Substitutions in a nanobody modelled against an LprI-domain protein

The target is a lysozyme inhibitor LprI N-terminal domain-containing protein from Limnohabitans.

Target sequence: MKRCALAALTALSTTWLCAQSLVGEPEFIRLQREAVASQRAEVMAVYQEEAKACWQKFAVNACLSNARKTRRAALEPLRQQDLLLNAQERQWRTEQRDLRLQGKQTGQPNPP

Starting nanobody, numbered sequentially along the chain: EVQLVESGGGLVQAGGSLRLSCVASGISISGDALAWYRQPPGNERDWVATIDGTMLLYADSVKGRFTVSRDNAKNTLYLQMNSLEPEDTATYYCWDRDYDIWGQGTLVTVSS

Here is the predicted structure of the unmutated complex.
Amino acid sequence: MKRCALAALTALSTTWLCAQSLVGEPEFIRLQREAVASQRAEVMAVYQEEAKACWQKFAVNACLSNARKTRRAALEPLRQQDLLLNAQERQWRTEQRDLRLQGKQTGQPNPP
Amino acid sequence: EVQLVESGGGLVQAGGSLRLSCVASGISISGDALAWYRQPPGNERDWVATIDGTMLLYADSVKGRFTVSRDNAKNTLYLQMNSLEPEDTATYYCWDRDYDIWGQGTLVTVSS
């Protein structure tokens, strides 16, 4: 890194702050996980209301089976989003490890 | 022999409390969805409360006054009834949804 690398040597945190501004990726992932968790809570609340209505019906088991099917269908895309966020987090961790290993090898090129 | 037996019913003054028990034999109720229903004299059977895992559901007419619980070690479902009203007069039945079996009922009479 041209001036960021040189500034980091004189103001130790500057290049590290540039690498740590990529740390915004963990905050983005955290916000997305919170959104997924909120949507999951909403799906569960809808299920509880449907289940409550089912217990009042004559065909309780059939009603509950349909409500669980609806809940499962609503939860599946949220599960897929969690899997994608898990993959993004692993990729970010790998990138951070590679940056640290690259810095240890010290063969950093001179600025152009 | 598989059966559910309710007990704890009786005559109580308005504002009083009763605790109903539903003891299962021949099956384990651990993990089952269990419910209380009641049939007022001359009326259809109404749903009262359900315990399904950690989910507790109550009919609006009893919410805040009744508490459903279970003791797996005693294989017993409970209904704690507080602040009883004359409208709570009914025969109370327990139902195990997973085995589709009913108890024979216990009569609760609330006098004004």

All structures and effects described here are computed, and none has been confirmed by experiment.

Mutant 1 carries A33L, L57Y and R97D. In the starting nanobody, A33 of CDR1 rests on target W55, L57 of CDR2 touches target A51, and R97 of CDR3 lies along target W55, N61 and L64, near the like charge of R68. Predicted binding is far weaker, with no reliable placement on the target. Aspartate removes the charge repulsion, but may be too short to cover the surface that arginine does.

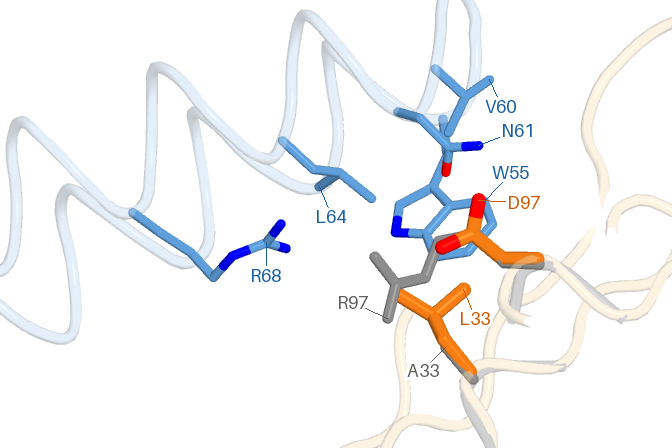
R97D and A33L, overlaid on the earlier pose near target W55, L64 and R68, with old side chains gray, new ones orange and target residues blue. In every panel, a dashed line is a polar contact in that particular model; the text goes by what most predictions agree on, which may be fewer bonds.

Mutant 2 combines T50Y, M55H and R97Y. In CDR2, T50 touches target W55 and M55 lies against target Y47 and Q48. The modelled interface deteriorates sharply, and the pose becomes uncertain. A tyrosine at 50 may crowd the target tryptophan, although the edits cannot be judged separately.

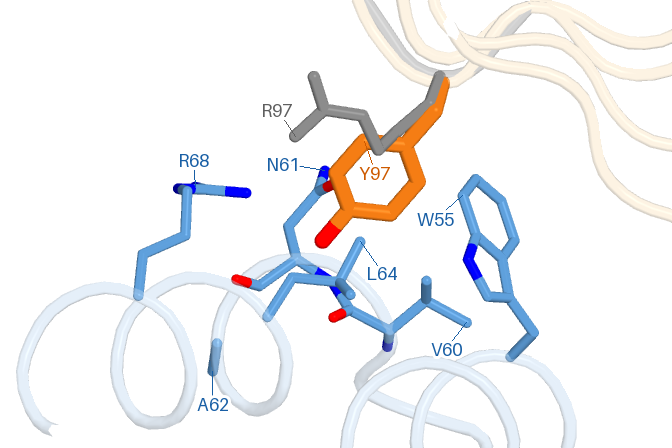
R97Y overlaid on the earlier pose, with target W55, V60, N61 and L64.

In mutant 3, A33F, W95I and R97Q alter side chains that all meet target W55, with W95 of CDR3 also reaching target V60. It ranks far worse and yields no dependable complex. Enlarging one neighbor of the target tryptophan while shrinking another plausibly spoils the fit around it.

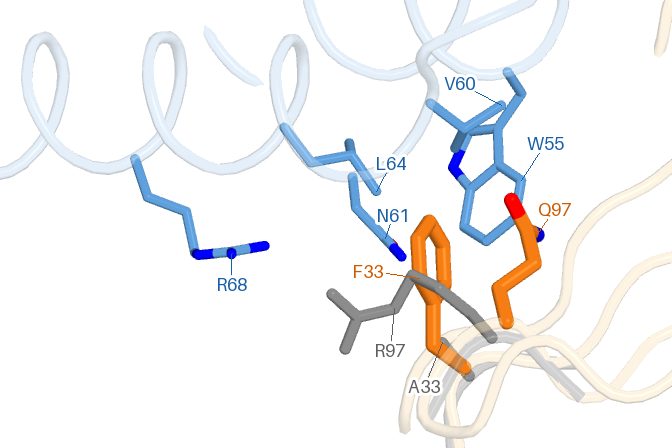
R97Q and A33F overlaid on the earlier pose, with target W55, N61 and L64.

Mutant 4 makes L57F, Y58F and W95N. L57 touches target A51, Y58 only grazes target K52, and W95 covers target W55 and V60. The set is predicted to weaken binding. F57 spreads across target Q48, A51, K52 and W55, and F58 remains peripheral, but N95 keeps no consistent contact. Losing the large ring at 95 probably costs more than F57 adds.

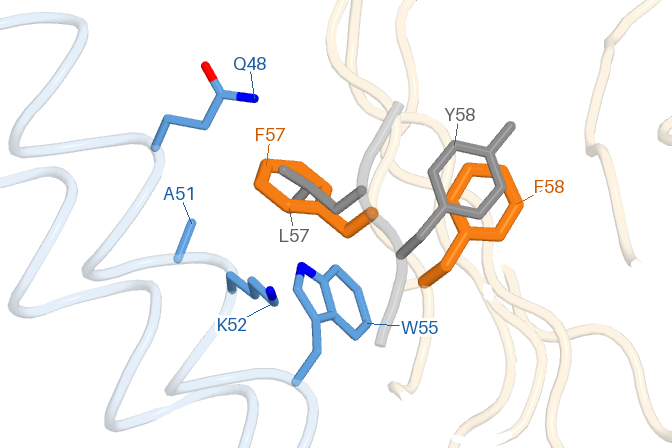
L57F and Y58F beside target Q48, A51, K52 and W55.

Mutant 5 brings together T50V, W95I and R97D, again replacing residues that border target W55. Predicted binding is much weaker, and the nanobody cannot be placed with confidence. Valine is close to threonine in size, so the shorter CDR3 side chains are the likelier cause.

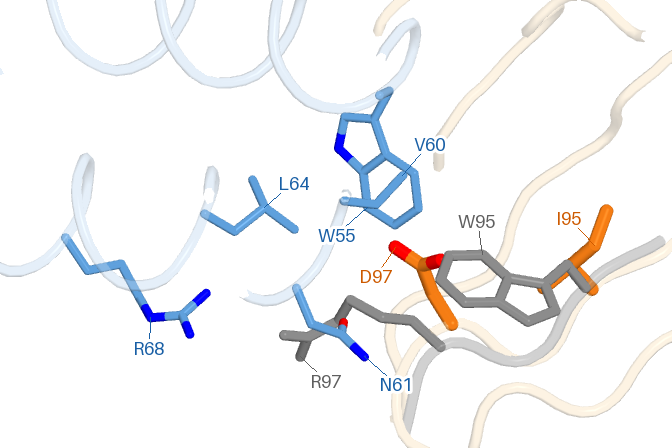
R97D and W95I overlaid on the earlier pose, with target W55, V60 and R68.

Mutant 6 has A33F and W95V, where the old residues meet target W55, and L57Q, where leucine meets target A51. These edits are predicted to be very harmful, leaving the binding mode unresolved. As in mutant 3, a ring added at 33 does not appear to make up for one removed at 95.

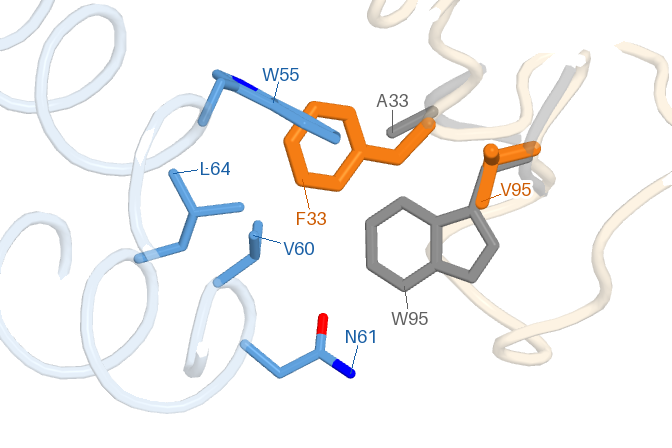
A33F and W95V overlaid on the earlier pose, with target W55 and V60.

Mutant 7 introduces M55L, L57N and R97Q. The outgoing CDR2 residues cover target Y47, Q48 and A51, while R97 sits by target N61 and L64. It ranks far worse, without a trustworthy pose. The amides at 57 and 97 may offer too little nonpolar surface for the target's alanine and leucine.

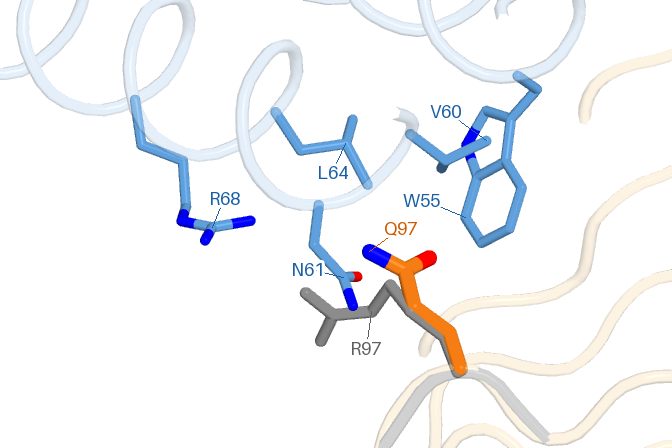
R97Q overlaid on the earlier pose, with target N61, L64 and R68.

Mutant 8 carries D52E, M55I and R97Y. D52 of CDR2 has no steady partner, M55 touches target Y47 and Q48, and R97 lies close to target R68. Predicted binding is stronger, and this becomes the running best, with all three edits carried forward. E52, one methylene longer than aspartate, rests against target Y47, hydrogen-bonds to it and forms a salt bridge with target R68. I55 extends its patch to target M44. Y97 covers target W55, V60, N61 and L64 and hydrogen-bonds to N61. Giving R68 an acidic partner while removing a positive neighbor probably helps, but no edit is isolated. Since R97Y also occurs in mutant 2, it does not guarantee a gain.

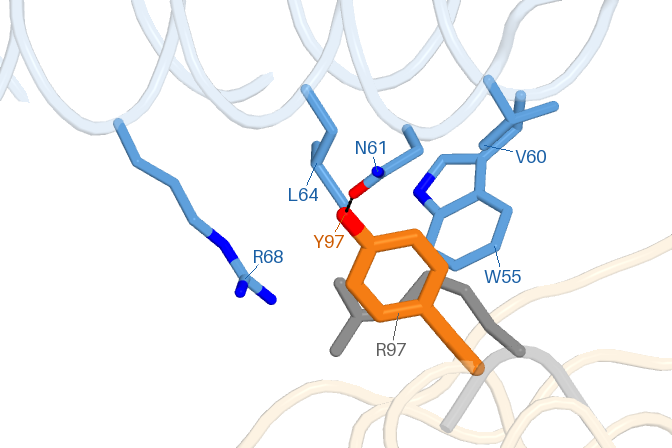
R97Y among target W55, V60, N61, L64 and R68.

Mutant 9 applies E52Q, L57I and Y97N to the new running best, in which E52 pairs with target R68, L57 touches target Q48 and A51, and Y97 spans target W55 to L64. The modelled interface deteriorates greatly, and no clear pose emerges. Glutamine cannot form the salt bridge and asparagine lacks the ring, so either loss could be responsible.

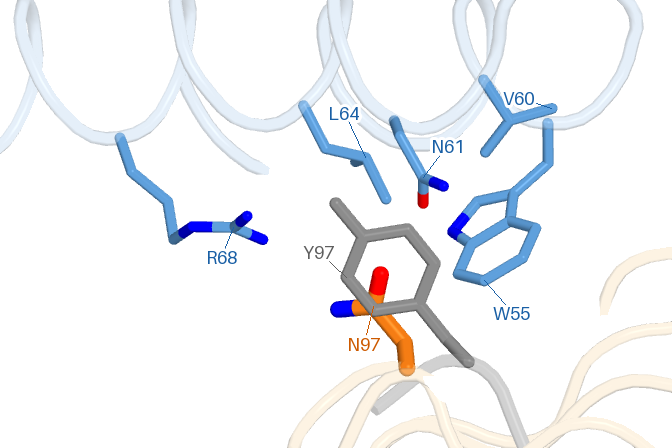
Y97N with target W55, V60, N61 and L64.

Mutant 10 consists of E52D, I55M and L57Y, at CDR2 positions facing target M44, Y47, Q48, A51 and R68. It is predicted to weaken binding greatly, and its placement is unreliable. The first two edits restore starting residues, presumably giving up their added reach, and the bulk of Y57 may contribute. Retaining Y97 is not enough here.

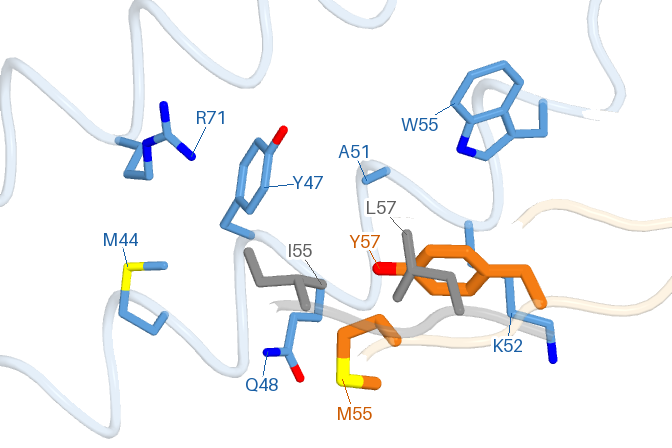
L57Y and I55M with target M44, Y47, Q48 and A51.

Mutant 11 makes A35V, T50S and Y99H. A35 of CDR1 and T50 both touch target W55, whereas Y99 of CDR3 has no lasting contact. The modelled interface improves, and these edits join the running best. V35 and S50 stay against target W55, with S50 now hydrogen-bonding to it, while H99 still has no steady partner. Elsewhere, L57 gains target K52, Y97 reaches target R68, and D98 forms a salt bridge with that arginine. A slightly larger residue at 35 and a smaller one at 50 may seat the tryptophan better, although the credit belongs to the set.

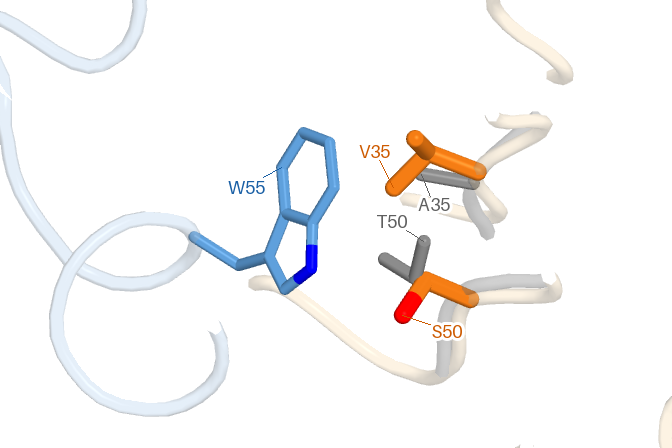
T50S and A35V around target W55.

Mutant 12 carries V35P, S50N and L57V. V35 and S50 flank target W55, and L57 spans target Q48, A51 and K52. It ranks far worse than the running best. P35 and N50 still touch the tryptophan, but the hydrogen bond is gone, and V57 retains only target Q48. These losses may explain the decline, and proline could also disturb the strand that holds it.

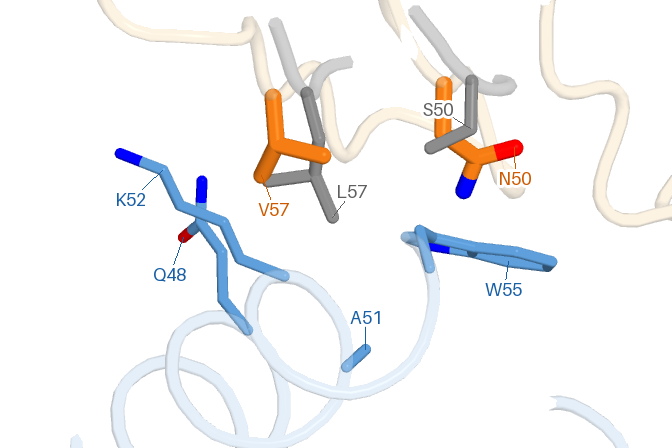
L57V and S50N with target Q48, A51, K52 and W55.

Mutant 13 combines I55D, Y58F and Y97G. I55 lies on target M44, Y47 and Q48, Y58 brushes target K52, and Y97 hydrogen-bonds to both the side chain and backbone of target N61. Predicted binding is far weaker, with no settled pose. Aspartate puts a charge against a largely nonpolar patch and glycine removes a broad contact, both likelier causes than the hydroxyl lost at 58.

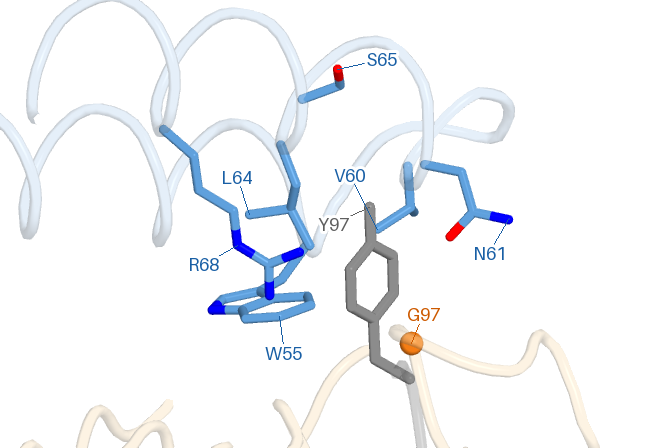
Y97G with target W55, N61, L64 and R68.

In mutant 14, E52S, I55M and L57Y replace the glutamate that now pairs with target R68 and R71 and the aliphatic residues along target M44 to K52. The combination is predicted to be very harmful, and the complex is poorly defined. Serine has neither the charge nor the length of glutamate, though the other edits, shared with mutant 10, may also matter.

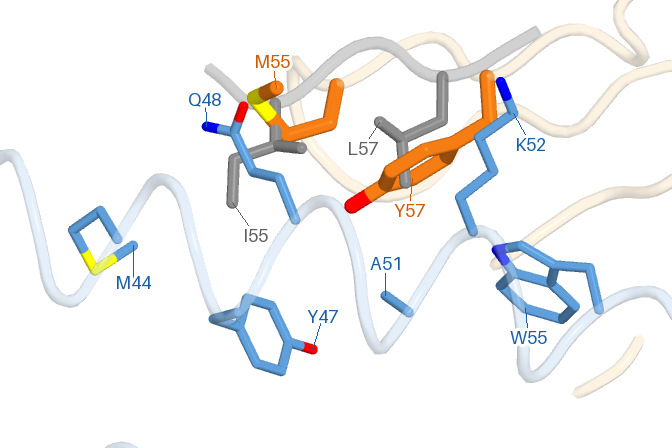
L57Y and I55M beside target M44, Y47, A51 and K52.

Mutant 15 introduces S50R, I55L and D98G. S50 hydrogen-bonds to target W55, I55 touches target M44, Y47 and Q48, and D98 pairs with target R68. The modelled interface deteriorates severely, leaving no credible pose. Arginine is probably too large for the space beside the tryptophan, and glycine cannot keep the salt bridge.

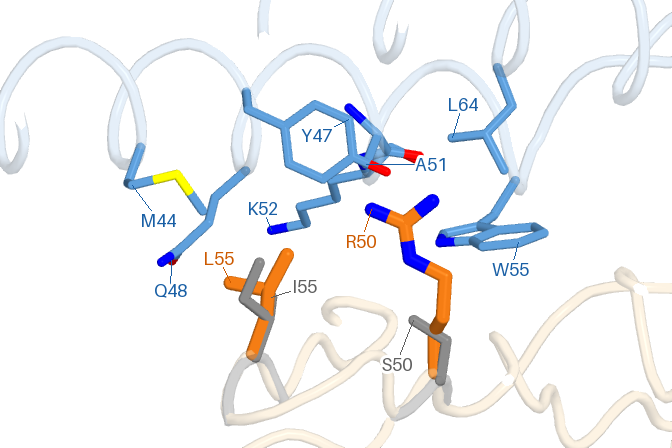
S50R and I55L overlaid on the earlier pose, with target M44, Y47 and W55.

Mutant 16 has V35A, E52S and L57F. The old residues meet, respectively, target W55, target Y47 with R68 and R71, and target Q48 to K52. It ranks far worse and cannot be positioned reliably. Both A35 and F57 allow a defined complex in mutant 4, so suspicion falls mainly on the loss of E52.

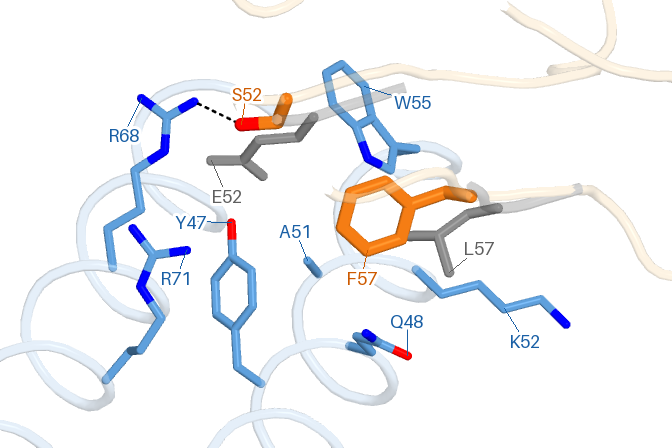
L57F and E52S with target Y47, K52, R68 and R71.

Mutant 17 makes S50F, L57I and Y97W, replacing the hydrogen-bonding partners of target W55 and N61 and the leucine over target A51. Predicted binding is much weaker, and the pose is in doubt. Phenylalanine at 50 may crowd the site, as suspected for tyrosine and arginine, while tryptophan at 97 alters both ring shape and hydrogen-bonding geometry.

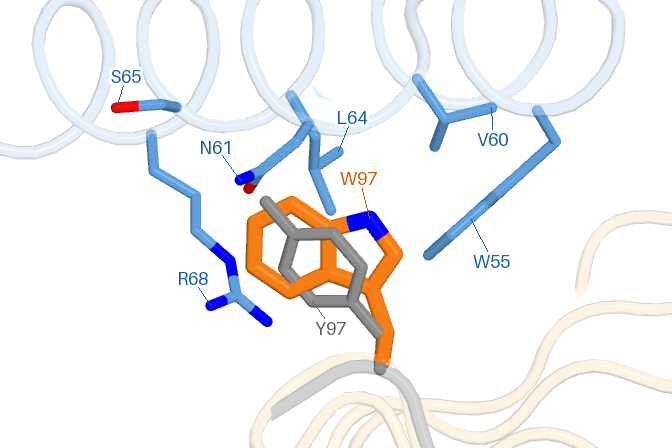
Y97W overlaid on the earlier pose, with target W55, N61, L64 and R68.

Mutant 18 carries E52Q, W95E and Y97F. E52 engages target Y47, R68 and R71, while W95 and Y97 both cover target W55 and V60. The set is predicted to weaken binding severely, with no convincing placement. It neutralizes the salt-bridging acid, puts a charge against nonpolar surface and removes the tyrosine hydroxyl, any of which could be costly.

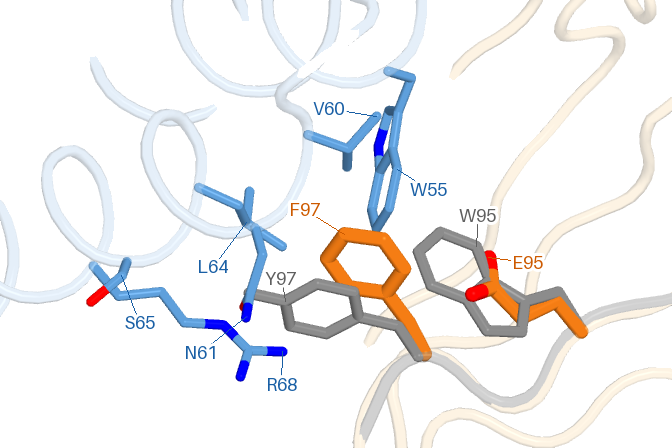
Y97F and W95E overlaid on the earlier pose, with target W55, V60 and N61.

Mutant 19 combines V35S, E52P and Y58D, where the old residues touch target W55, pair with target R68 and R71, and skim target K52, respectively. It ranks far worse, and its binding mode is unresolved. Proline removes the acid and may distort CDR2, and an aspartate near the target lysine does not appear to compensate.

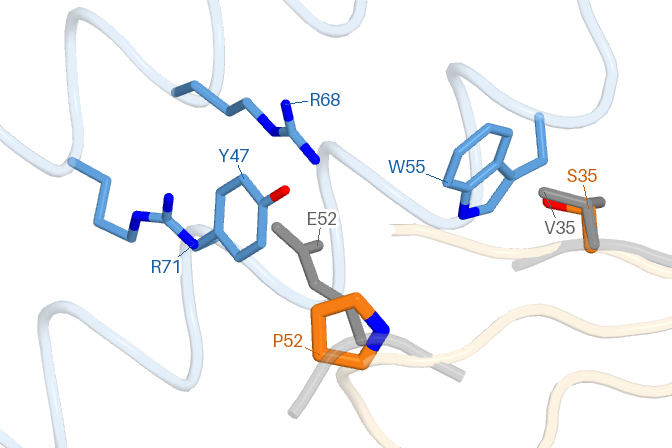
E52P and V35S overlaid on the earlier pose, with target Y47, W55, R68 and R71.

The best design overall is mutant 11, which differs from the start by A35V, T50S, D52E, M55I, R97Y and Y99H. It ranks far better than the starting nanobody, although its modelled interface is only moderately confident.

Final nanobody: EVQLVESGGGLVQAGGSLRLSCVASGISISGDALVWYRQPPGNERDWVASIEGTILLYADSVKGRFTVSRDNAKNTLYLQMNSLEPEDTATYYCWDYDHDIWGQGTLVTVSS

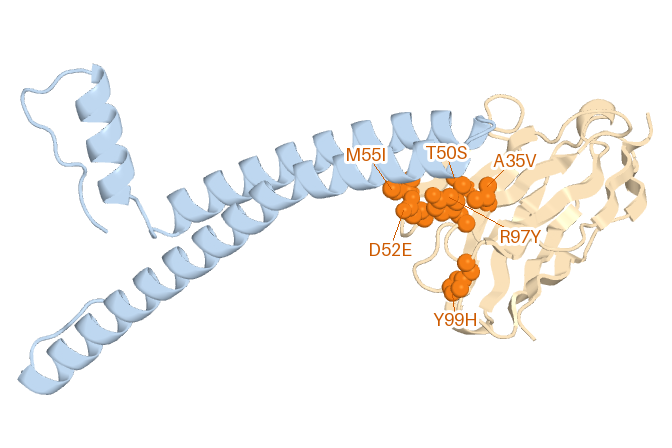
The final complex, with the target pale blue, the nanobody pale orange and side chains that differ from the start as orange spheres.

The predictions favor a binder that encloses W55 on the target's helical surface. Nanobody A33, V35 and S50 provide small side chains around it, with serine adding a hydrogen bond, and W47, W95 and Y97 provide rings. Y97 also covers target V60 and L64 and hydrogen-bonds to N61. The framework, never edited, contributes a hydrogen bond from Y37 to the backbone of target W55 and a salt bridge from D60 to target K52.

Around this core, the predictions favor acids facing the target's arginines, with E52 reaching R68 and R71 and D98 reaching R68. Aliphatic I55 and L57 suit the target stretch from M44 to K52. The edits to avoid appear to be bulky residues at nanobody positions 33 and 50, replacement of W95, small or charged residues at 97, and removal of the glutamate at 52. Because every mutant carries several edits, these preferences are inferred from combinations.